The target is a BTB domain-containing protein from Pyrenophora.

Target sequence: MATNTPKKAAIMSYSPSSFLTVRVGKKNPQEFLLHEGIICARSGFFHRAMNGNWAETDQRLVTLPEDDKKVVALYVNIIYTNNIIERSTFEQDCPTHQDQILTLTKLYIFAEKMMDKGAKNKTIETLLRVIKAHSNVKGNLPNGVAVEFMYANTLKGSCGRRLMVDLWYNSNADILADILAESEIICKDFFIDLIRASSLQRPVNQRNIALISKVDMYYEV

Starting minibinder sequence: MSLRELFKEYKELDTKPDTKEVVLKKINIAKKIDENADEFSIDEVVDAFFGDSNVDKKNAKKYGKIMKKGIRSAAREVLKDLEKLYKKLLKK

Structure prediction before any mutation:
């Protein structure tokens, strides 16, 4: 039985032993040795990097000096297992609920950088699952750090922005007022989107996060 | 027409297909909000967002102050999007 048959193997995978090194970070970089065919079939970023006339093609090395090692490790887990949390160090690396939300937000942004729609959608699914698991706990929603990270790294109209807004729009107003009164890091665009959603959009008919059951509303097609 | 009523009218229109007529009506509502943004009281803003909700009055007032600062900008962003859509509809 063949052990190297990924379900999304690229058509351009002509060298079965071909590997790509991904080096992440600056001072203490972590290297990931990955099957070129698998990552290039999934990621538009790596597909372009390895099919261009670039230094990466010659050295079989892609460097990501500004990226978070923990986030890249989760992305690699998606590529090989189609899961984020299962059998990973996620819970150990992210001991608090807000650490988990922020890390998944960073993973969403990294998946966008990788031009990997499937990873973006998987991350949204996982983020909602994490939030729903704590739906009765104060502080279960993305805090200002996670919201600002999403907004600082996305364009107007992105699915990730809509998710952040919908999560807060469906929250108890007391929680929202407390966050808004204390946060000066959240950009104006989030508040504009929140006002639009609460006043000038079709009602979601949900005031409870547990009722956000249609995850695909936030998928890219 | 109160801010609450403007929100309600807009939301009902937003359940309909974006025909030329519907989009124009949405534009007119957003313009009314923009034109009157400084004149809405905090109590009117609170009523528009929380009307029938059983929300702590202290927190509702804090939320209303924040939202009042952003109402004009929100209306103008909606107008920008609607005017682009209207131009596309006129070309057909």

All structures and effects on binding described here are computed predictions, not laboratory measurements.

Problem: Does Asn59Gln + Met67Ile leave the target bound more firmly than the starting design does?

Solution: No, less firmly by prediction, so the start remains the parent, the best design so far. Binder Asn59 hydrogen-bonds to target Asp174, and binder Met67 rests against target Ile195. The variant has no reliable pose to show which helix 4 swap hurts.

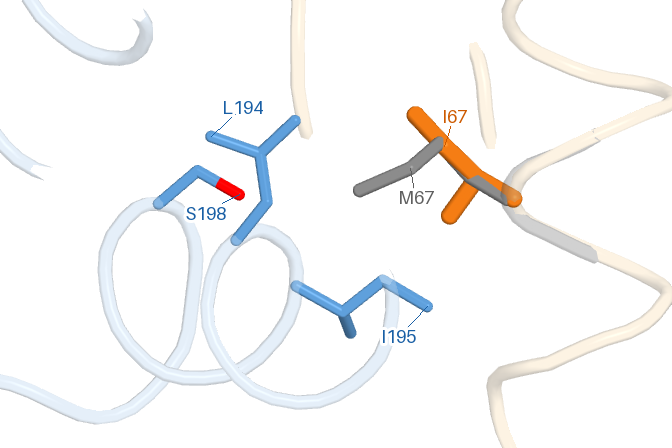
Met67Ile overlaid on the parent's pose near target Ile195, with the old side chain gray, the new orange and target residues blue. These views use one predicted model apiece and draw its polar contacts as dashes; the text counts only contacts that most of the models share.

Problem: Would Val55Ser + Val78Gln bind more weakly than the parent, or more strongly?

Solution: Far more strongly, the prediction says, and this becomes the parent. On helix 4, Gln78 keeps valine's contact with target Leu200 and turns packing against target Arg196 into a hydrogen bond. In the binder's loop, Ser55 gives up valine's contact with target Ala173 and finds no steady partner. Neither swap can be credited alone.

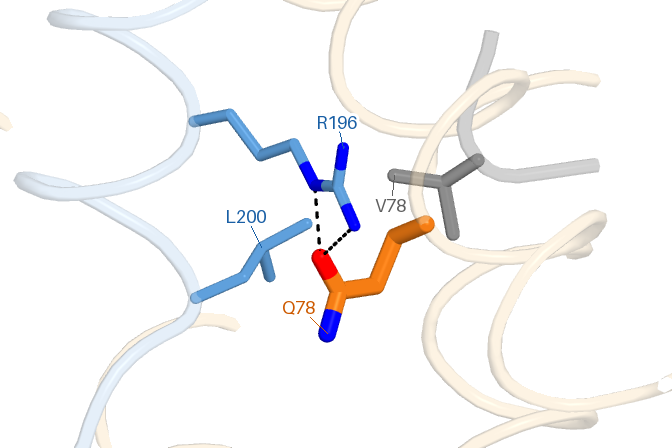
Val78Gln beside target Arg196 and Leu200.

Problem: What happens to affinity with Tyr63Arg + Ile66Leu + Glu77Lys?

Solution: Predicted affinity falls sharply, with no dependable placement. The parent's Tyr63 and Ile66 cover target Leu180 and Phe191, while its Glu77 forms a salt bridge with target Lys156. Reversing that charge and putting arginine on a hydrophobic patch could both hurt.

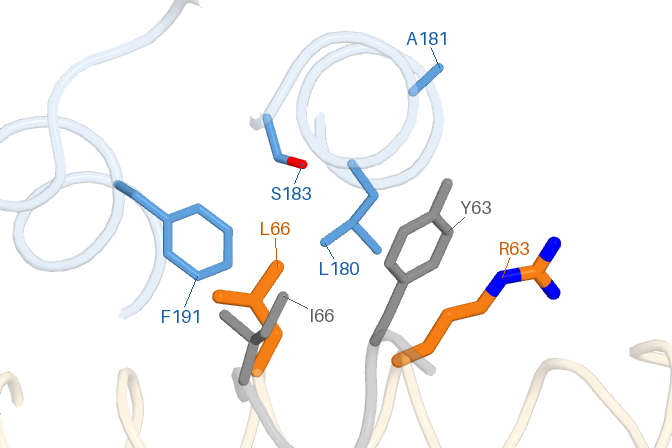
Tyr63Arg + Ile66Leu overlaid on the parent's pose near target Leu180 and Phe191.

Problem: Is Ile66Val + Ile71Glu + Gln78Thr worth pursuing for binding?

Solution: No, it is predicted to bind far worse, and its position is uncertain. The shorter side chains at 66 and 78 may fall short of target Phe191 and Arg196. Glu71 also brings a charge where isoleucine grazes the target's hydrophobic Ile195.

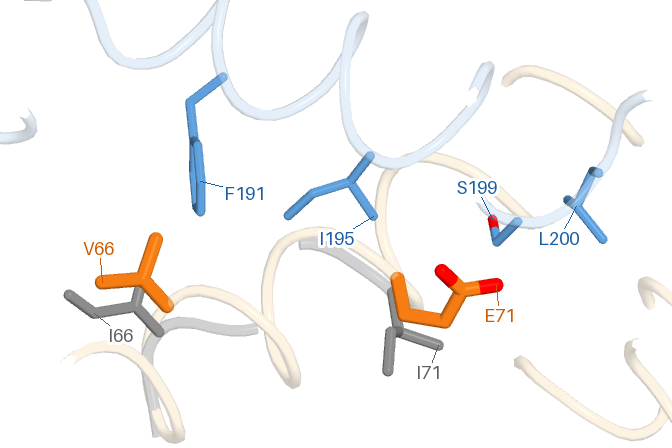
Ile66Val + Ile71Glu overlaid on the parent's pose near target Phe191 and Ile195.

Problem: Does Phe7Trp + Tyr10Phe hold the target more firmly than the parent does?

Solution: No, the modelled hold is far weaker. On the parent's helix 1, Phe7 meets target Ser199 and Tyr10 meets target Leu200. Tryptophan's larger ring may crowd the site, though no trustworthy pose confirms this.

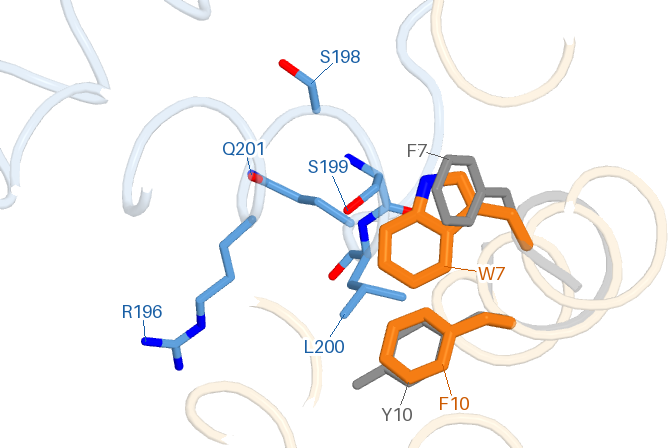
Phe7Trp + Tyr10Phe overlaid on the parent's pose near target Ser199 and Leu200.

Problem: Would Phe50Leu + Ala74Ile + Gln78Thr make binding weaker or stronger?

Solution: Much weaker, by prediction, with no settled arrangement. The parent's Ala74 sits against target Ile195 and Arg196, where isoleucine may not fit. Thr78 may forfeit the hydrogen bond to target Arg196. Phe50, on the parent's helix 3, only brushes the target.

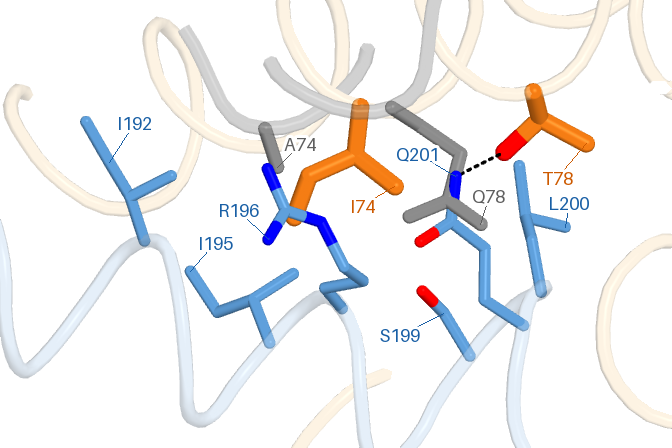
Ala74Ile + Gln78Thr near target Ile195, Arg196 and Leu200.

Problem: How does affinity respond to Asp14Asn + Ile66Lys + Gly70Ala?

Solution: Computed affinity rises, and all three swaps carry forward. On helix 1, Asp14 bonds to the backbone of target Arg202; Asn14 instead bonds to that of target Gln201, while its own backbone engages the arginine. Binder Lys66 retains contact with target Phe191 and adds a hydrogen bond to the target's Ser183 backbone. Where glycine hardly reaches the target, Ala70 meets its Phe191 and Ile192, plausibly filling a gap and steadying helix 4.

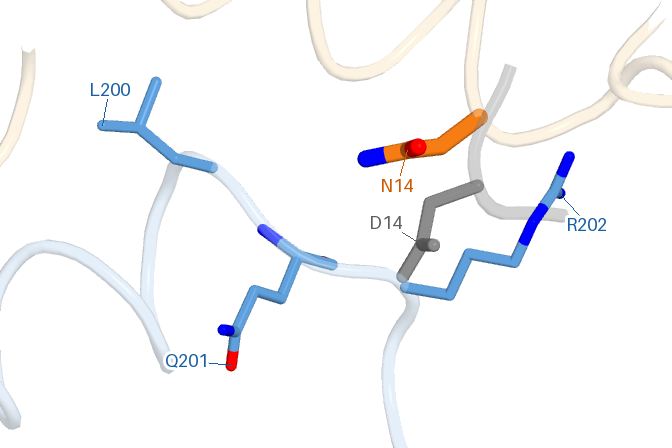
Asp14Asn beside target Gln201 and Arg202.

Problem: Is Tyr63Met + Lys69Pro worth pursuing?

Solution: Yes, it is predicted to bind better and becomes the parent. Tyr63 lies against target Leu180 and Leu194, whereas Met63 reaches target Ala177, Leu180, Ala181 and Phe191, perhaps because a flexible chain follows this hydrophobic surface more closely. Binder Asn59 also gains a hydrogen bond to target Asp178. Pro69, like lysine, only skims target Lys188, so contacts leave its role unexplained.

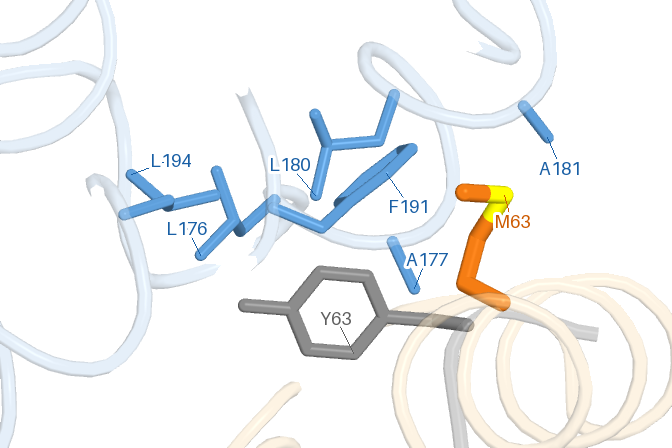
Tyr63Met among target Ala177, Leu180, Ala181 and Phe191.

Problem: Does Asn54Met + Lys66Trp give a firmer hold than the parent?

Solution: No, the predicted hold is about as firm, so the parent stays. Trp66 extends lysine's contact with target Phe191 to neighbors including Leu180 and Ile186. In the binder's loop, Met54 trades a backbone hydrogen bond with target Asp174 for hydrophobic packing, and binder Asn59 loses target Asp178. Gains and losses may cancel.

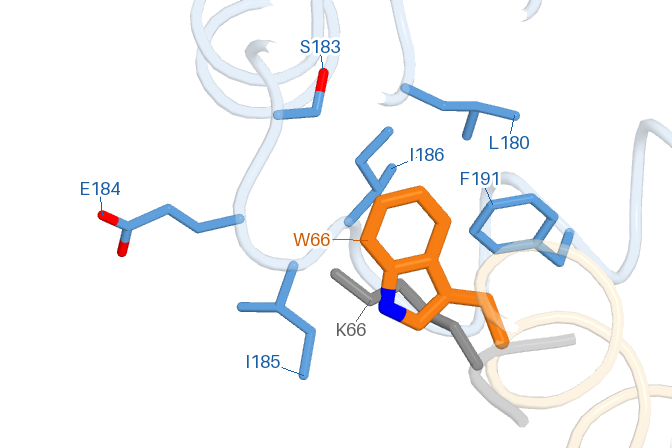
Lys66Trp near target Leu180, Ile186 and Phe191.

Problem: Would Phe7Met + Asn14Ser bind more weakly or more strongly?

Solution: Probably neither; predicted binding is roughly equal. Met7 keeps target Ser199 but loses Leu200, and Ser14 drops the hydrogen bonds to target Gln201 and Arg202. These helix 1 contacts appear dispensable here, and the parent stands.

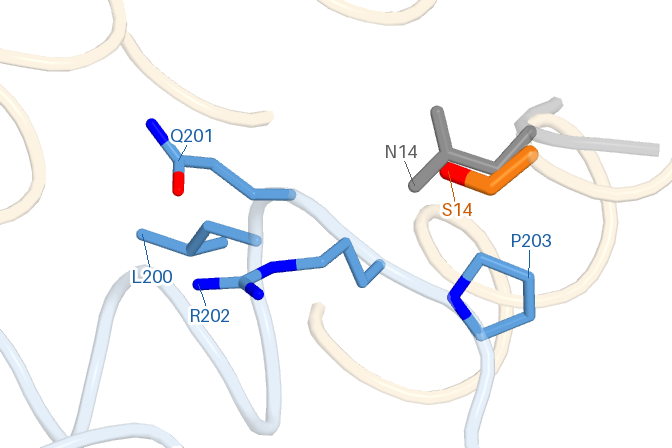
Asn14Ser near target Gln201, Arg202 and Pro203.

Problem: What happens to affinity when Asn59Glu + Ile71Val is introduced?

Solution: Modelled affinity holds steady, and neither swap is kept. Glu59 still touches target Asp178 but loses asparagine's hydrogen bond, suggesting that bond matters little. Val71, like isoleucine, merely grazes target Ile195.

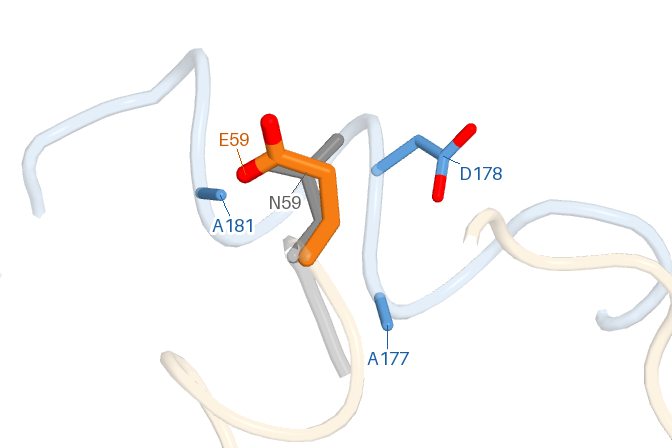
Asn59Glu beside target Asp178 and Ala181.

Problem: Is Met63Gln + Gln78Val worth pursuing?

Solution: Not for binding, which is predicted to be about unchanged. Gln63 keeps methionine's contacts except target Phe191. Val78 loses glutamine's hydrogen bonds yet still lies against target Arg196 and Leu200. This step cautions against crediting glutamine alone for the earlier gain from Val55Ser + Val78Gln.

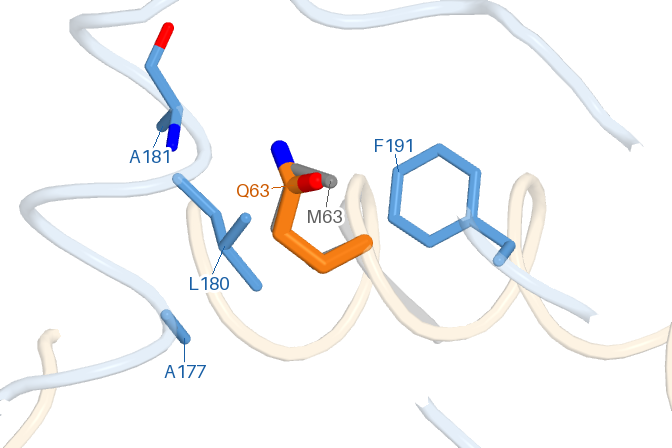
Met63Gln near target Ala177, Leu180 and Phe191.

Problem: Does Tyr10Phe + Asp56Asn leave the target bound more firmly?

Solution: No, about as firmly by prediction, and the parent remains. Lacking a hydroxyl, Phe10 loses the bond to target Leu200's backbone but keeps the packing. Loop residue 56 bonds to target Asp178 through its backbone either way. Tolerance of Phe10 points to Trp7 as the earlier culprit, although the parent differs.

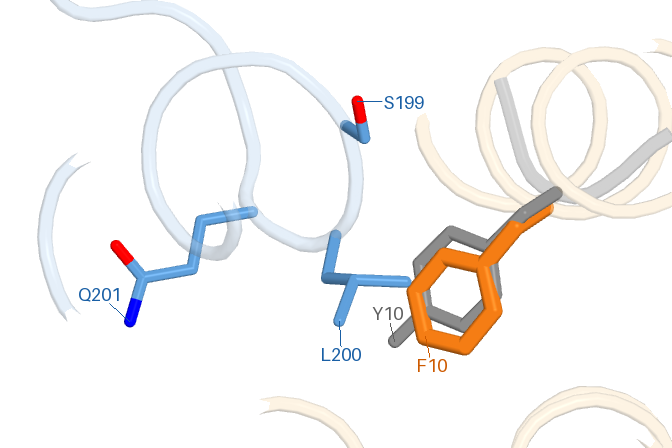
Tyr10Phe beside target Leu200.

Problem: Would Tyr10Val + Asn59Asp + Ala74Val make binding weaker or stronger?

Solution: Far weaker is the prediction, with no convincing pose. Val10 removes the ring lying on target Leu200, and Val74 may crowd target Ile192 and Ile195. Asp59 brings a like charge toward target Asp178, though glutamate's tolerance there makes repulsion a weaker explanation.

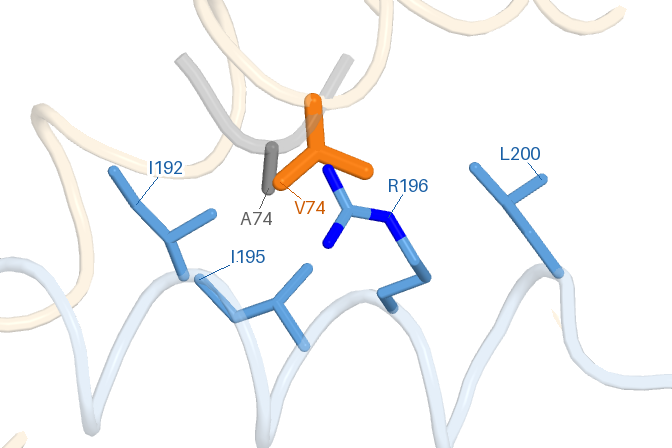
Ala74Val near target Ile192 and Ile195.

Problem: What does Ala70Tyr + Ala74Ser + Asp81Glu do to affinity?

Solution: Expected affinity holds steady, so the parent is retained. Tyr70 keeps alanine's contacts and adds target Lys188. Ser74, still small, stays against target Ile195 and hydrogen-bonds to the target's Ile192 backbone. Glu81 preserves the salt bridge to target Arg196.

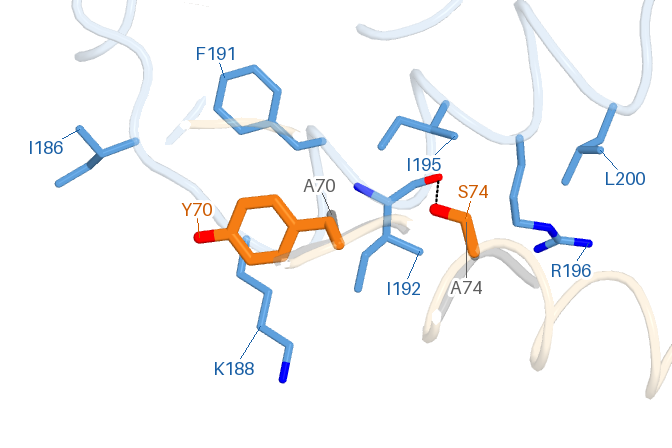
Ala70Tyr + Ala74Ser near target Lys188, Phe191, Ile192 and Ile195.

Problem: Is Tyr10Met + Ala74Phe + Gln78Val worth pursuing?

Solution: No, it is predicted to bind far worse. Met10 touches target Leu200 without tyrosine's hydrogen bond. Phe74 leaves target Ile192 and reaches Arg196 and Leu200, which binder Val78 scarcely contacts, while binder Asn14 loses its hydrogen bonds. Since an earlier step tolerates Val78, bulk at 74 or the missing ring at 10 is the likelier cause.

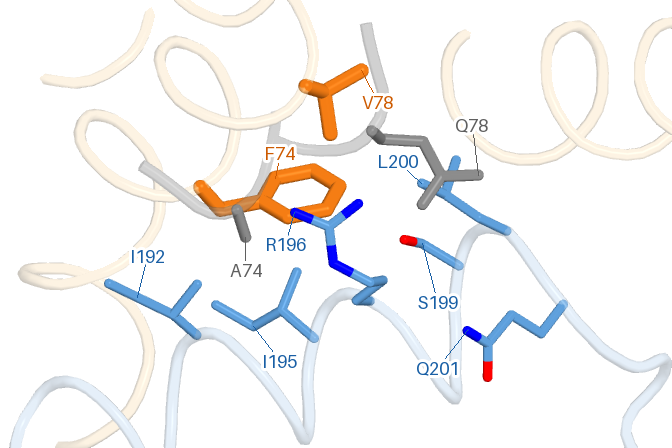
Ala74Phe + Gln78Val near target Ile195, Arg196 and Leu200.

The best design carries Asp14Asn + Val55Ser + Tyr63Met + Ile66Lys + Lys69Pro + Gly70Ala + Val78Gln. It is predicted to bind far better than the start, with a confidently modelled interface.

Final sequence: MSLRELFKEYKELNTKPDTKEVVLKKINIAKKIDENADEFSIDEVVDAFFGDSNSDKKNAKKMGKKMKPAIRSAAREQLKDLEKLYKKLLKK

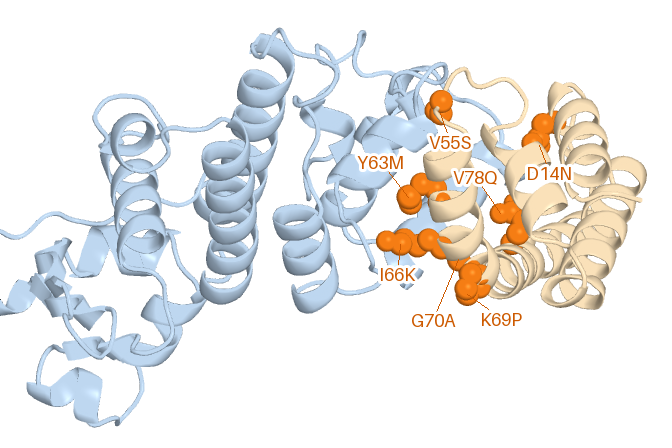
The final complex, with the target pale blue, the binder pale orange and side chains that differ from the start as orange spheres.

The predictions favor a binder whose helix 4 covers the target's hydrophobic Leu180, Phe191, Ile192 and Ile195, using methionine or glutamine at 63, a long side chain at 66, alanine or tyrosine at 70, and alanine or serine at 74. Acidic residues at 77 and 81 complement target Lys156 and Arg196, with glutamine or valine at 78. On helix 1, they favor an aromatic ring at 10 against target Leu200 and phenylalanine or methionine at 7. In the loop, the final design's Ser55 hydrogen-bonds to the target backbone from Leu176 to Asp178.

The swaps to avoid, each inferred from combined changes, are those that enlarge 74 to valine or beyond, remove the ring at 10, or place tryptophan at 7, glutamate at 71, lysine at 77 or threonine at 78.